# Reshaping a nanobody against ribosomal protein uS4

Our target was uS4, a protein of the small ribosomal subunit, from the Parcubacteria group. Its site combined helical residues, including Phe46, Leu50, Tyr199 and Tyr200, with nearby loops and several lysines and arginines.

Target sequence: MKIGPKYKIARRLKAPIFEKTQTQKYSLREERKNKKRSFNKPKTDFGTQLNEKQKARMFYCVTEKQFAKYVNQALSKKTSSPTINLLKSLEHRLDNVVWRAGILPTHLAARQAVAHGHFLVNGKKVYVPSFSVKGGDKITVRQGSQGSKMFSELENKIIETKSPDWISWDTKTKELSVKDSSFIEKSDLLFDLGQVIEYYQR

Starting nanobody: QVQLQESGGGLVQAGGSLRLSCAASGSIFSDNVMGWYRQAPGKEREFVAAITSVDITFYADSVKGRFTISRDNAKNTVYLQMNSLKPEDTAVYYCAVIDEDGNEWLYWGQGTQVTVSS

A model of the two together, with the target as the first chain:
């Protein structure tokens, strides 16, 4: 997936959806620029829903085709709300899990590292970035890869990262552990999943 | 660079119909949101209709039930079928493209005039 100028995209969507837009320098720069703009007029339902969908999709670096599949799956499940189902599908991606753990600095780097076979799930190589990680799964870096520059300072990077509570590192076994998906909750999202669902329900 | 060419505008009596077409040049049409906007004299450009790469459609409330958007990916063309036209539909109609996978934002055509006489 090719992504255009990330600062321009984040500014237009008015959300710091890329890693380099989550710095203090960027935040201060955007506050200064926003003081010079008129405040927002109401947008159409189309414009609002498109923006929220783009924020979510670009945050996870998922193609529109795959994102639409997650939304359709979320809508077909009758046991939970579609917004919760969609969030779980996105958060459980192997590339997202290794990114949230701090192993790779960007979603794109995490996706590439999974595709190149650097990770094991429960002792087996997984080459699919969209692999759905489940509660109880153990994720490790393959032994032959641990000497590479990509994984230098691995344990320090993981310890220094403030990961969500449902992802933990075990220093004895050298494994990422994933808890049951019931621990994934909506909080402080950069995007409104309700508006995302409505985009696809038209 | 995407180039958009609208056609099908003209003069029509109230209650009549027109079909607008917009041909897109380039190979990215099938992955894009295609849309129609309009601008009446002295007014801001406003949303009319959109169709996604997976054929989900959106309509402004003012045109819902009267207008139908469709696309033909083989011809790289989007259509706007406008029925039961009213004098307030008089505007320049612009085709627009949003590249969902390339993250490039709206491209605009030159516009086509639609005039609905009472």
């Amino acid at each position: 997936m090719k992504i255009g100028p990330k600062y321009k995209i984040a500014r237009r969507l008015k959300a710091p959806i890329f890693e380099k837009t989550q710095t203090q320098k960027y935040s201060l720069r955007e506050e200064r620029k926003n003081k010079k703009r008129s405040f927002n007029k109401p947008k159409t339902d189309f414009g609002t829903q498109l923006n929220e969908k783009q924020k979510a999709r670009m945050f996870y670096c998922v193609t529109e085709k795959q994102f639409a599949k997650y939304v359709n799956q979320a809508l077909s499940k009758k046991t939970s709300s579609p917004t919760i189902n969609l969030l779980k599908s996105l958060e459980h991606r192997l590339d997202n899990v290794v990114w949230r753990a701090g192993i790779l600095p960007t979603h794109l780097a995490a996706r590439q590292a999974v595709a190149h076979g650097h990770f094991l799930v429960n002792g087996k190589k997984v080459y699919v970035p969209s692999f759905s990680v489940k509660g109880g799964d153990k994720i490790t870096v393959r032994q032959g890869s641990q000497g590479s520059k990509m994984f230098s300072e691995l344990e320090n990077k993981i310890i220094e990262t403030k990961s969500p509570d449902w992802i933990s590192w075990d220093t004895k076994t050298k494994e990422l552990s994933v808890k049951d998906s019931s621990f994934i909750e909506k909080s402080d999202l950069l995007f409104d999943l309700g508006q995302v669902i409505e985009y696809y329900q038209r | 660079q995407v180039q958009l060419q609208e056609s099908g505008g003209g003069l029509v009596q109230a209650g009549g119909s027109l079909r607008l077409s917009c041909a897109a040049s380039g190979s990215i049409f099938s992955d894009n949101v295609m849309g129609w906007y309009r601008q009446a004299p002295g007014k801001e450009r406003e949303f009319v209709a959109a169709i996604t790469s997976v054929d989900i459609t959106f309509y402004a409330d003012s045109v819902k039930g009267r207008f139908t958007i469709s696309r033909d990916n083989a011809k790289n063309t989007v259509y706007l079928q406008m029925n039961s036209l009213k004098p307030e539909d008089t505007a320049v109609y612009y085709c627009a493209v949003i590249d969902e996978d390339g993250n490039e934002w709206l491209y605009w055509g030159q516009g086509t005039q639609v005039t609905v006489s009472s």

Numbering runs sequentially along each chain, without an antibody scheme. Every structure and outcome here was computed, and none was checked at the bench.

At the start, the binder's Val33, Phe47, Ala50, Phe58 and Ile98 surrounded target Phe46, while its Glu100 and Asp101 paired with target Lys53 and Arg57. Each design was built on the best so far, which I'll call the template.

## N103V

N103V was flagged as a possible affinity gain. In CDR3, the binder's Asn103 had only grazed the target's N-terminal region, whereas valine packed against Pro5. A compact nonpolar side chain probably suited the proline ring better than an amide did. This became the template.

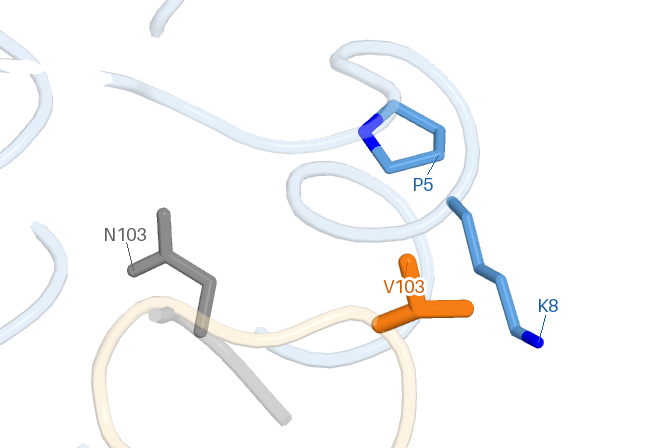
N103V near target Pro5 and Lys8, with the old binder laid onto the new pose, the old side chain gray, the new one orange and target residues blue. Each close-up shows one of several predicted models, with close polar atoms joined by dashes; the text follows the consensus of the predictions, so the two can differ.

## V54L

Scoring placed V54L above the template in predicted binding. Val54 in CDR2 had no consistent partner, but the longer leucine just reached target Ala68, and binder Asp31 now lay against target Glu64. Extra reach may have helped, though such light contact explains little. The swap was kept.

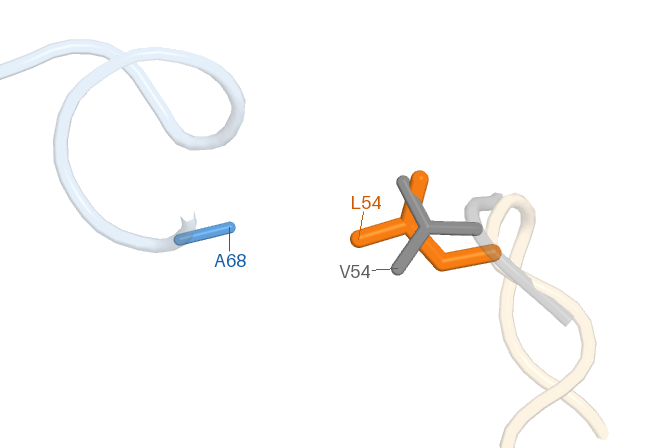
V54L beside target Ala68.

## W105H

The models suggested unchanged binding for W105H. Trp105 in CDR3 had rested on target Arg12, Leu50 and Gln54. Histidine kept only Arg12, adding a hydrogen bond to it, while binder Glu104 lost its salt bridge to target Lys8. The new bond may have offset the losses. The template stayed.

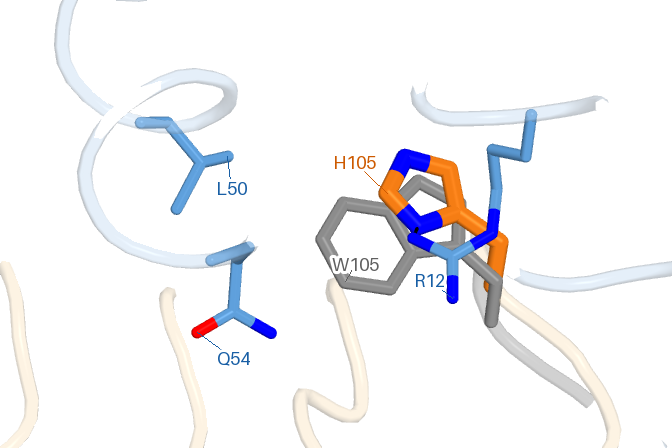
W105H with target Arg12, Leu50 and Gln54.

## V33I + I56L + D99E

V33I + I56L + D99E is worth a look, because it improved predicted binding. In CDR1, Ile33 kept valine's contact with target Phe46 and added Leu50. In CDR2, Leu56 added target Tyr199 to isoleucine's partners, Tyr200 and Arg202. Position 99 in CDR3 had no lasting contact either way. Binder Asp31 and Glu100 stopped packing against target Glu64 and Gln54, respectively.

Broader hydrophobic packing is a plausible explanation, but we can't credit any single swap. All three entered the template.

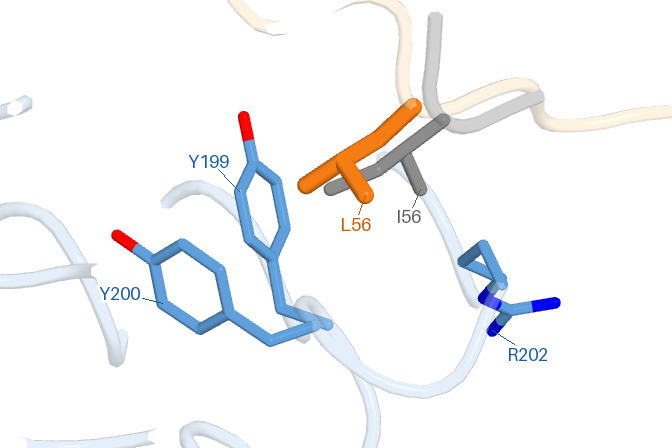
I56L with target Tyr199, Tyr200 and Arg202.

## F29I

F29I was flagged as probably making no difference to affinity. Neither phenylalanine nor isoleucine at this CDR1 position held any contact with the target, so the swap was set aside.

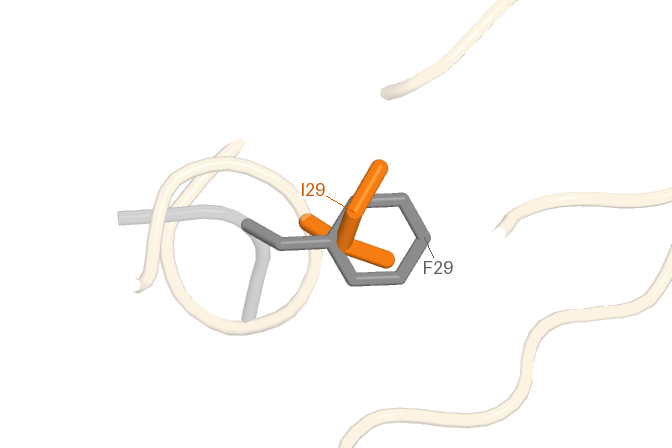
F29I, with no target residue close enough to draw.

## D101W

D101W scored level with the template in predicted binding. The CDR3 aspartate gave up its salt bridge to target Arg57, and tryptophan spread over Met1, Ile3, Arg57, Met58 and Val62. Notice the binder's neighboring Glu100: it left target Lys53 and the like-charged Glu64 to pair with Arg57. One set of interactions apparently replaced another, and we kept the template.

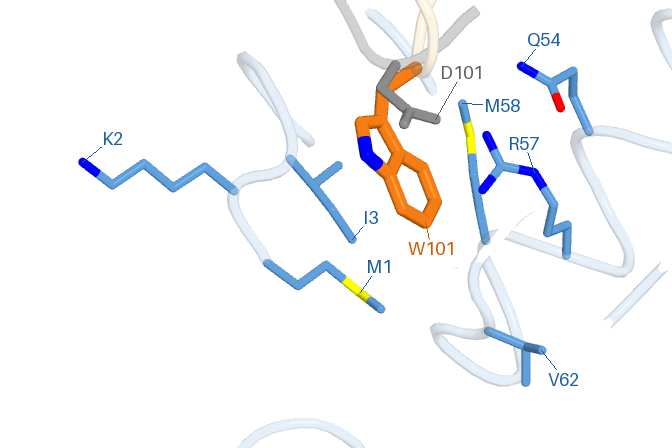
D101W among target Met1, Ile3, Arg57, Met58 and Val62.

## T57W + F58E + V103I

Modeling suggested far poorer binding for T57W + F58E + V103I. In the template's CDR2, Thr57 brushed target Arg202 and Phe58 sat against Phe46, Tyr199 and Arg202. In CDR3, Val103 met target Gly4, Pro5 and Lys8. The variant could not be placed reliably, so its contacts are unknown. Putting a charge among aromatic rings is a natural suspect, but no swap was isolated. None was kept.

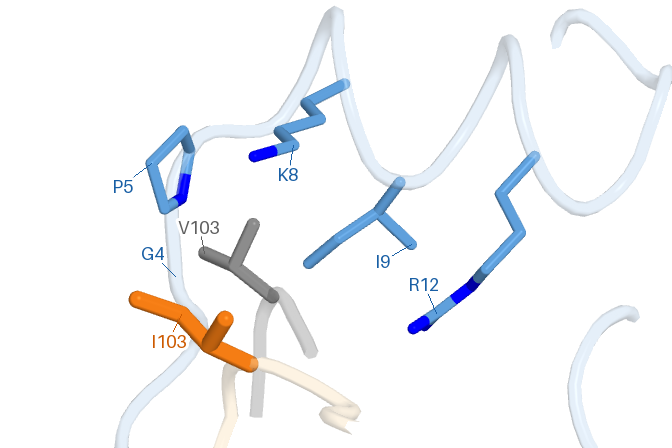
V103I laid onto the earlier design's pose, near target Gly4, Pro5, Lys8, Ile9 and Arg12.

## L54F + F58Y + V103L

L54F + F58Y + V103L deserves a look, because it sharply weakened predicted binding. The binder's Phe54 skimmed target Glu64 but lost leucine's touch on Ala68. Tyr58 retained phenylalanine's partners and added a hydrogen bond to the backbone of target Tyr199, while binder Leu56 lost contact with that residue. Leu103 traded target Gly4, Pro5 and Lys8 for Ile9.

So an added hydrogen bond did not guarantee a better prediction. Displaced packing may have been the cost, though we can't say which swap was responsible. The template stood.

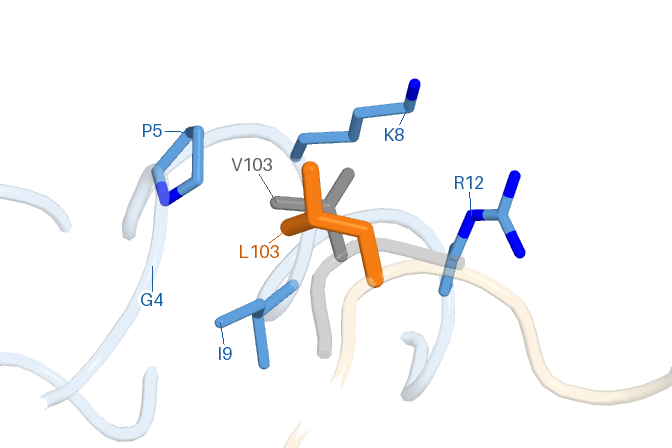
V103L with target Gly4, Pro5, Lys8, Ile9 and Arg12.

## I98F

The flag on I98F was for little expected change in affinity. Ile98 in CDR3 had touched target Phe46 and Leu50, and phenylalanine shifted to Leu50 and Gln54. Binder Ile33 also lost Phe46, while Asp101 picked up target Met1. The ring seemed merely to redistribute the packing, and it wasn't adopted.

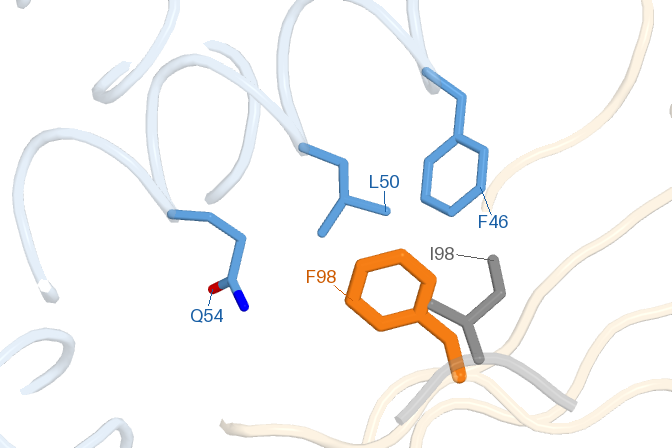
I98F with target Phe46, Leu50 and Gln54.

## T57D

Scoring put T57D alongside the template for predicted binding. You might expect an aspartate in CDR2 to pair with target Arg202, but like threonine it only brushed that residue. Binder Trp105 gained contact with target Leu50, to no evident benefit. Threonine stayed.

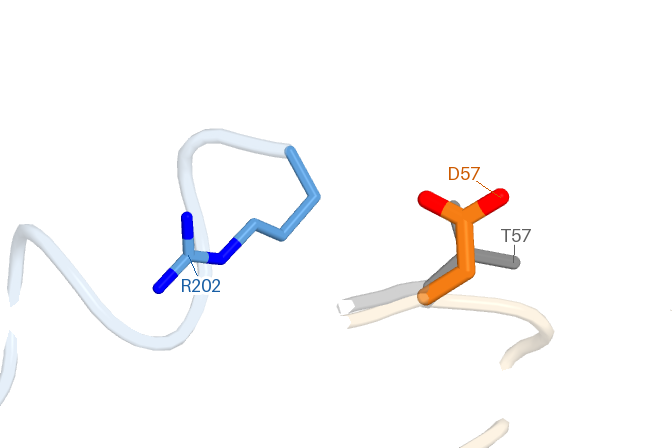
T57D beside target Arg202.

## I98V

The calculations suggested unchanged binding for I98V. The shorter side chain lost target Phe46 and Leu50, and binder Ile33 again lost Phe46. Elsewhere, binder Glu104 settled against target Arg12, and binder Lys64 approached the like-charged target Arg202. These contacts don't explain why the lost packing cost so little. The template kept isoleucine.

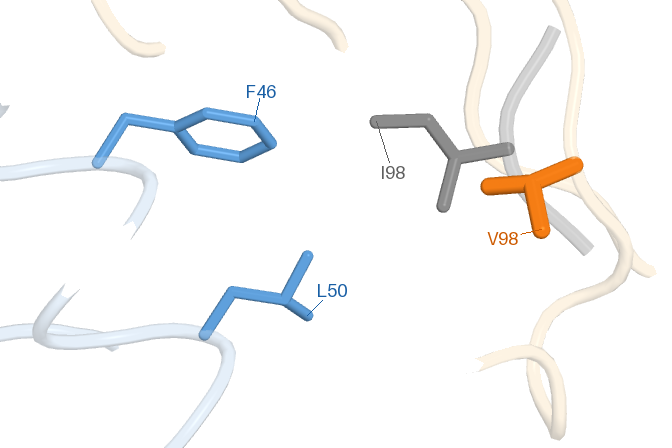
I98V with target Phe46 and Leu50.

## T57N + F58L + D101I

T57N + F58L + D101I merits a look, because it greatly impaired predicted binding. The swaps removed the binder's threonine near target Arg202, its ring against Phe46 and Tyr199, and its charge opposite Arg57. No trustworthy pose emerged. Positions 57 and 101 had each tolerated another swap, which casts suspicion on losing Phe58 without proving it. The design was dropped.

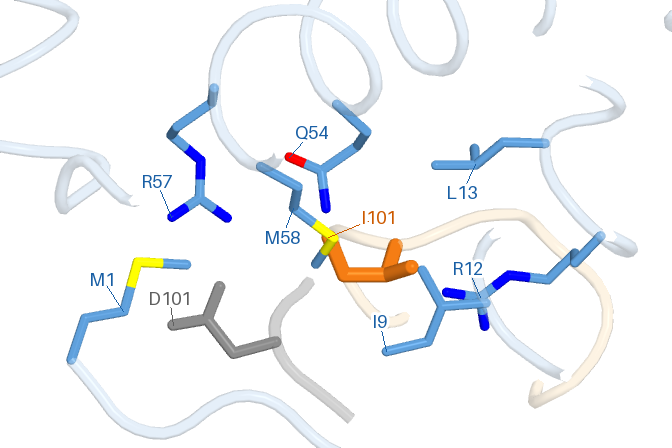
D101I laid onto the earlier design's pose, with target residues including Met1, Gln54, Arg57 and Met58.

## E104D

E104D was flagged as likely neutral for affinity. The shorter CDR3 acid preserved the salt bridge to target Lys8, and binder Trp105 gained contact with target Gln54. Either length apparently served, so the template was unchanged.

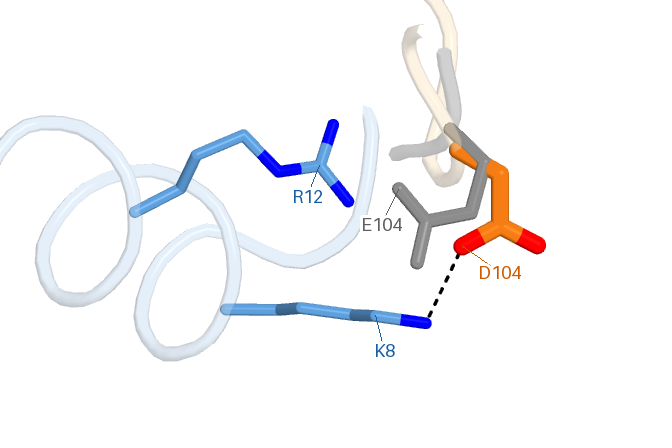
E104D with target Lys8 and Arg12.

## T52L

Scoring placed T52L far below the template in predicted binding. Thr52 in CDR2 had made only glancing contact with target Tyr199, yet leucine alone left the complex without a dependable pose. Perhaps there was no room for a larger side chain, or threonine helped shape the loop. The swap was discarded.

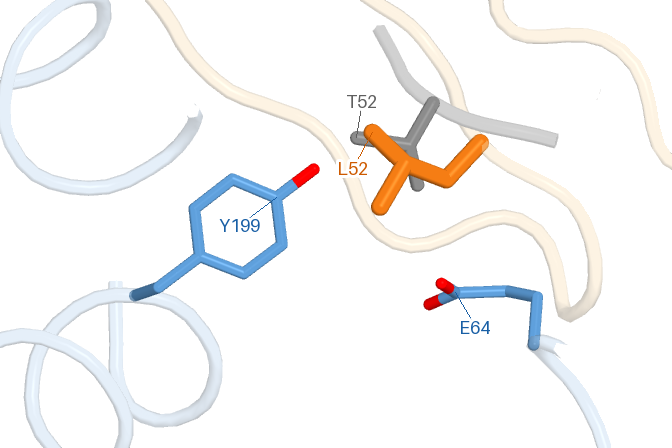
T52L with target Glu64 and Tyr199.

## T52Y + S53A + F58I

Modeling suggested much poorer binding for T52Y + S53A + F58I. All three lay in CDR2, where Thr52 had grazed target Tyr199, Ser53 had grazed Glu64, and Phe58 had packed against Phe46, Tyr199 and Arg202. Again the pose was uncertain. The result fitted a need for a small residue at position 52, a ring at 58, or both. The template remained.

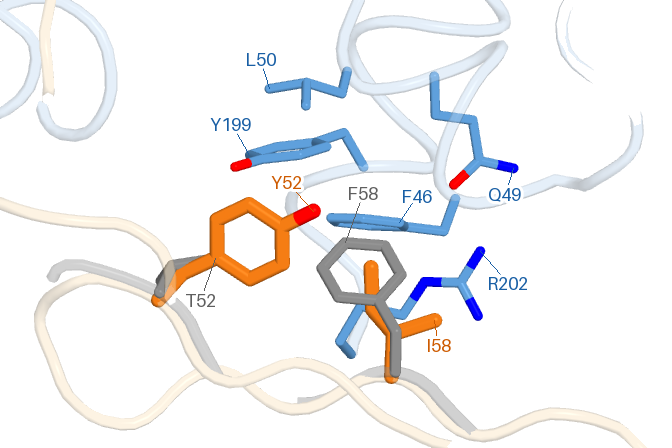
F58I and T52Y laid onto the earlier design's pose, with target Phe46, Gln49, Leu50, Tyr199 and Arg202.

## The resulting design

The best design carried V33I + V54L + I56L + D99E + N103V. Its predicted binding was far better than the start's, and its interface was modeled with confidence.

Final nanobody: QVQLQESGGGLVQAGGSLRLSCAASGSIFSDNIMGWYRQAPGKEREFVAAITSLDLTFYADSVKGRFTISRDNAKNTVYLQMNSLKPEDTAVYYCAVIEEDGVEWLYWGQGTQVTVSS

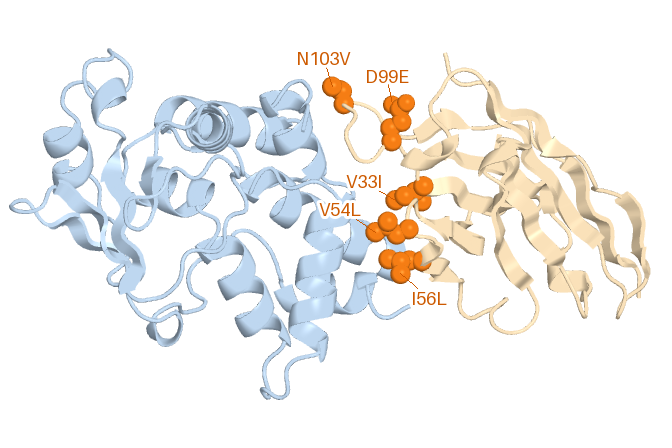
The final complex, with the target pale blue, the binder pale orange and side chains that differ from the start as orange spheres.

## What this target wants

The predictions favored a hydrophobic center. The binder's Ile33, Phe47, Ala50, Phe58 and Ile98 gathered around target Phe46, while Leu56 covered target Tyr199, Tyr200 and Arg202. They also favored a compact valine at binder position 103, against target Pro5, and leucine over valine at 54.

Acidic side chains met the basic residues around that center: binder Glu44, Glu100, Asp101 and Glu104 paired with target Lys43, Lys53, Arg57 and Lys8, respectively. There was some latitude, since binder positions 98, 101, 104 and 105 each accepted a replacement with little predicted change.

Above all, the predictions favored keeping the binder's Thr52 and Phe58. Avoid bulk at 52, where leucine alone was very costly, and be wary of replacing Phe58: every design that did so fared far worse, although always in company with other swaps.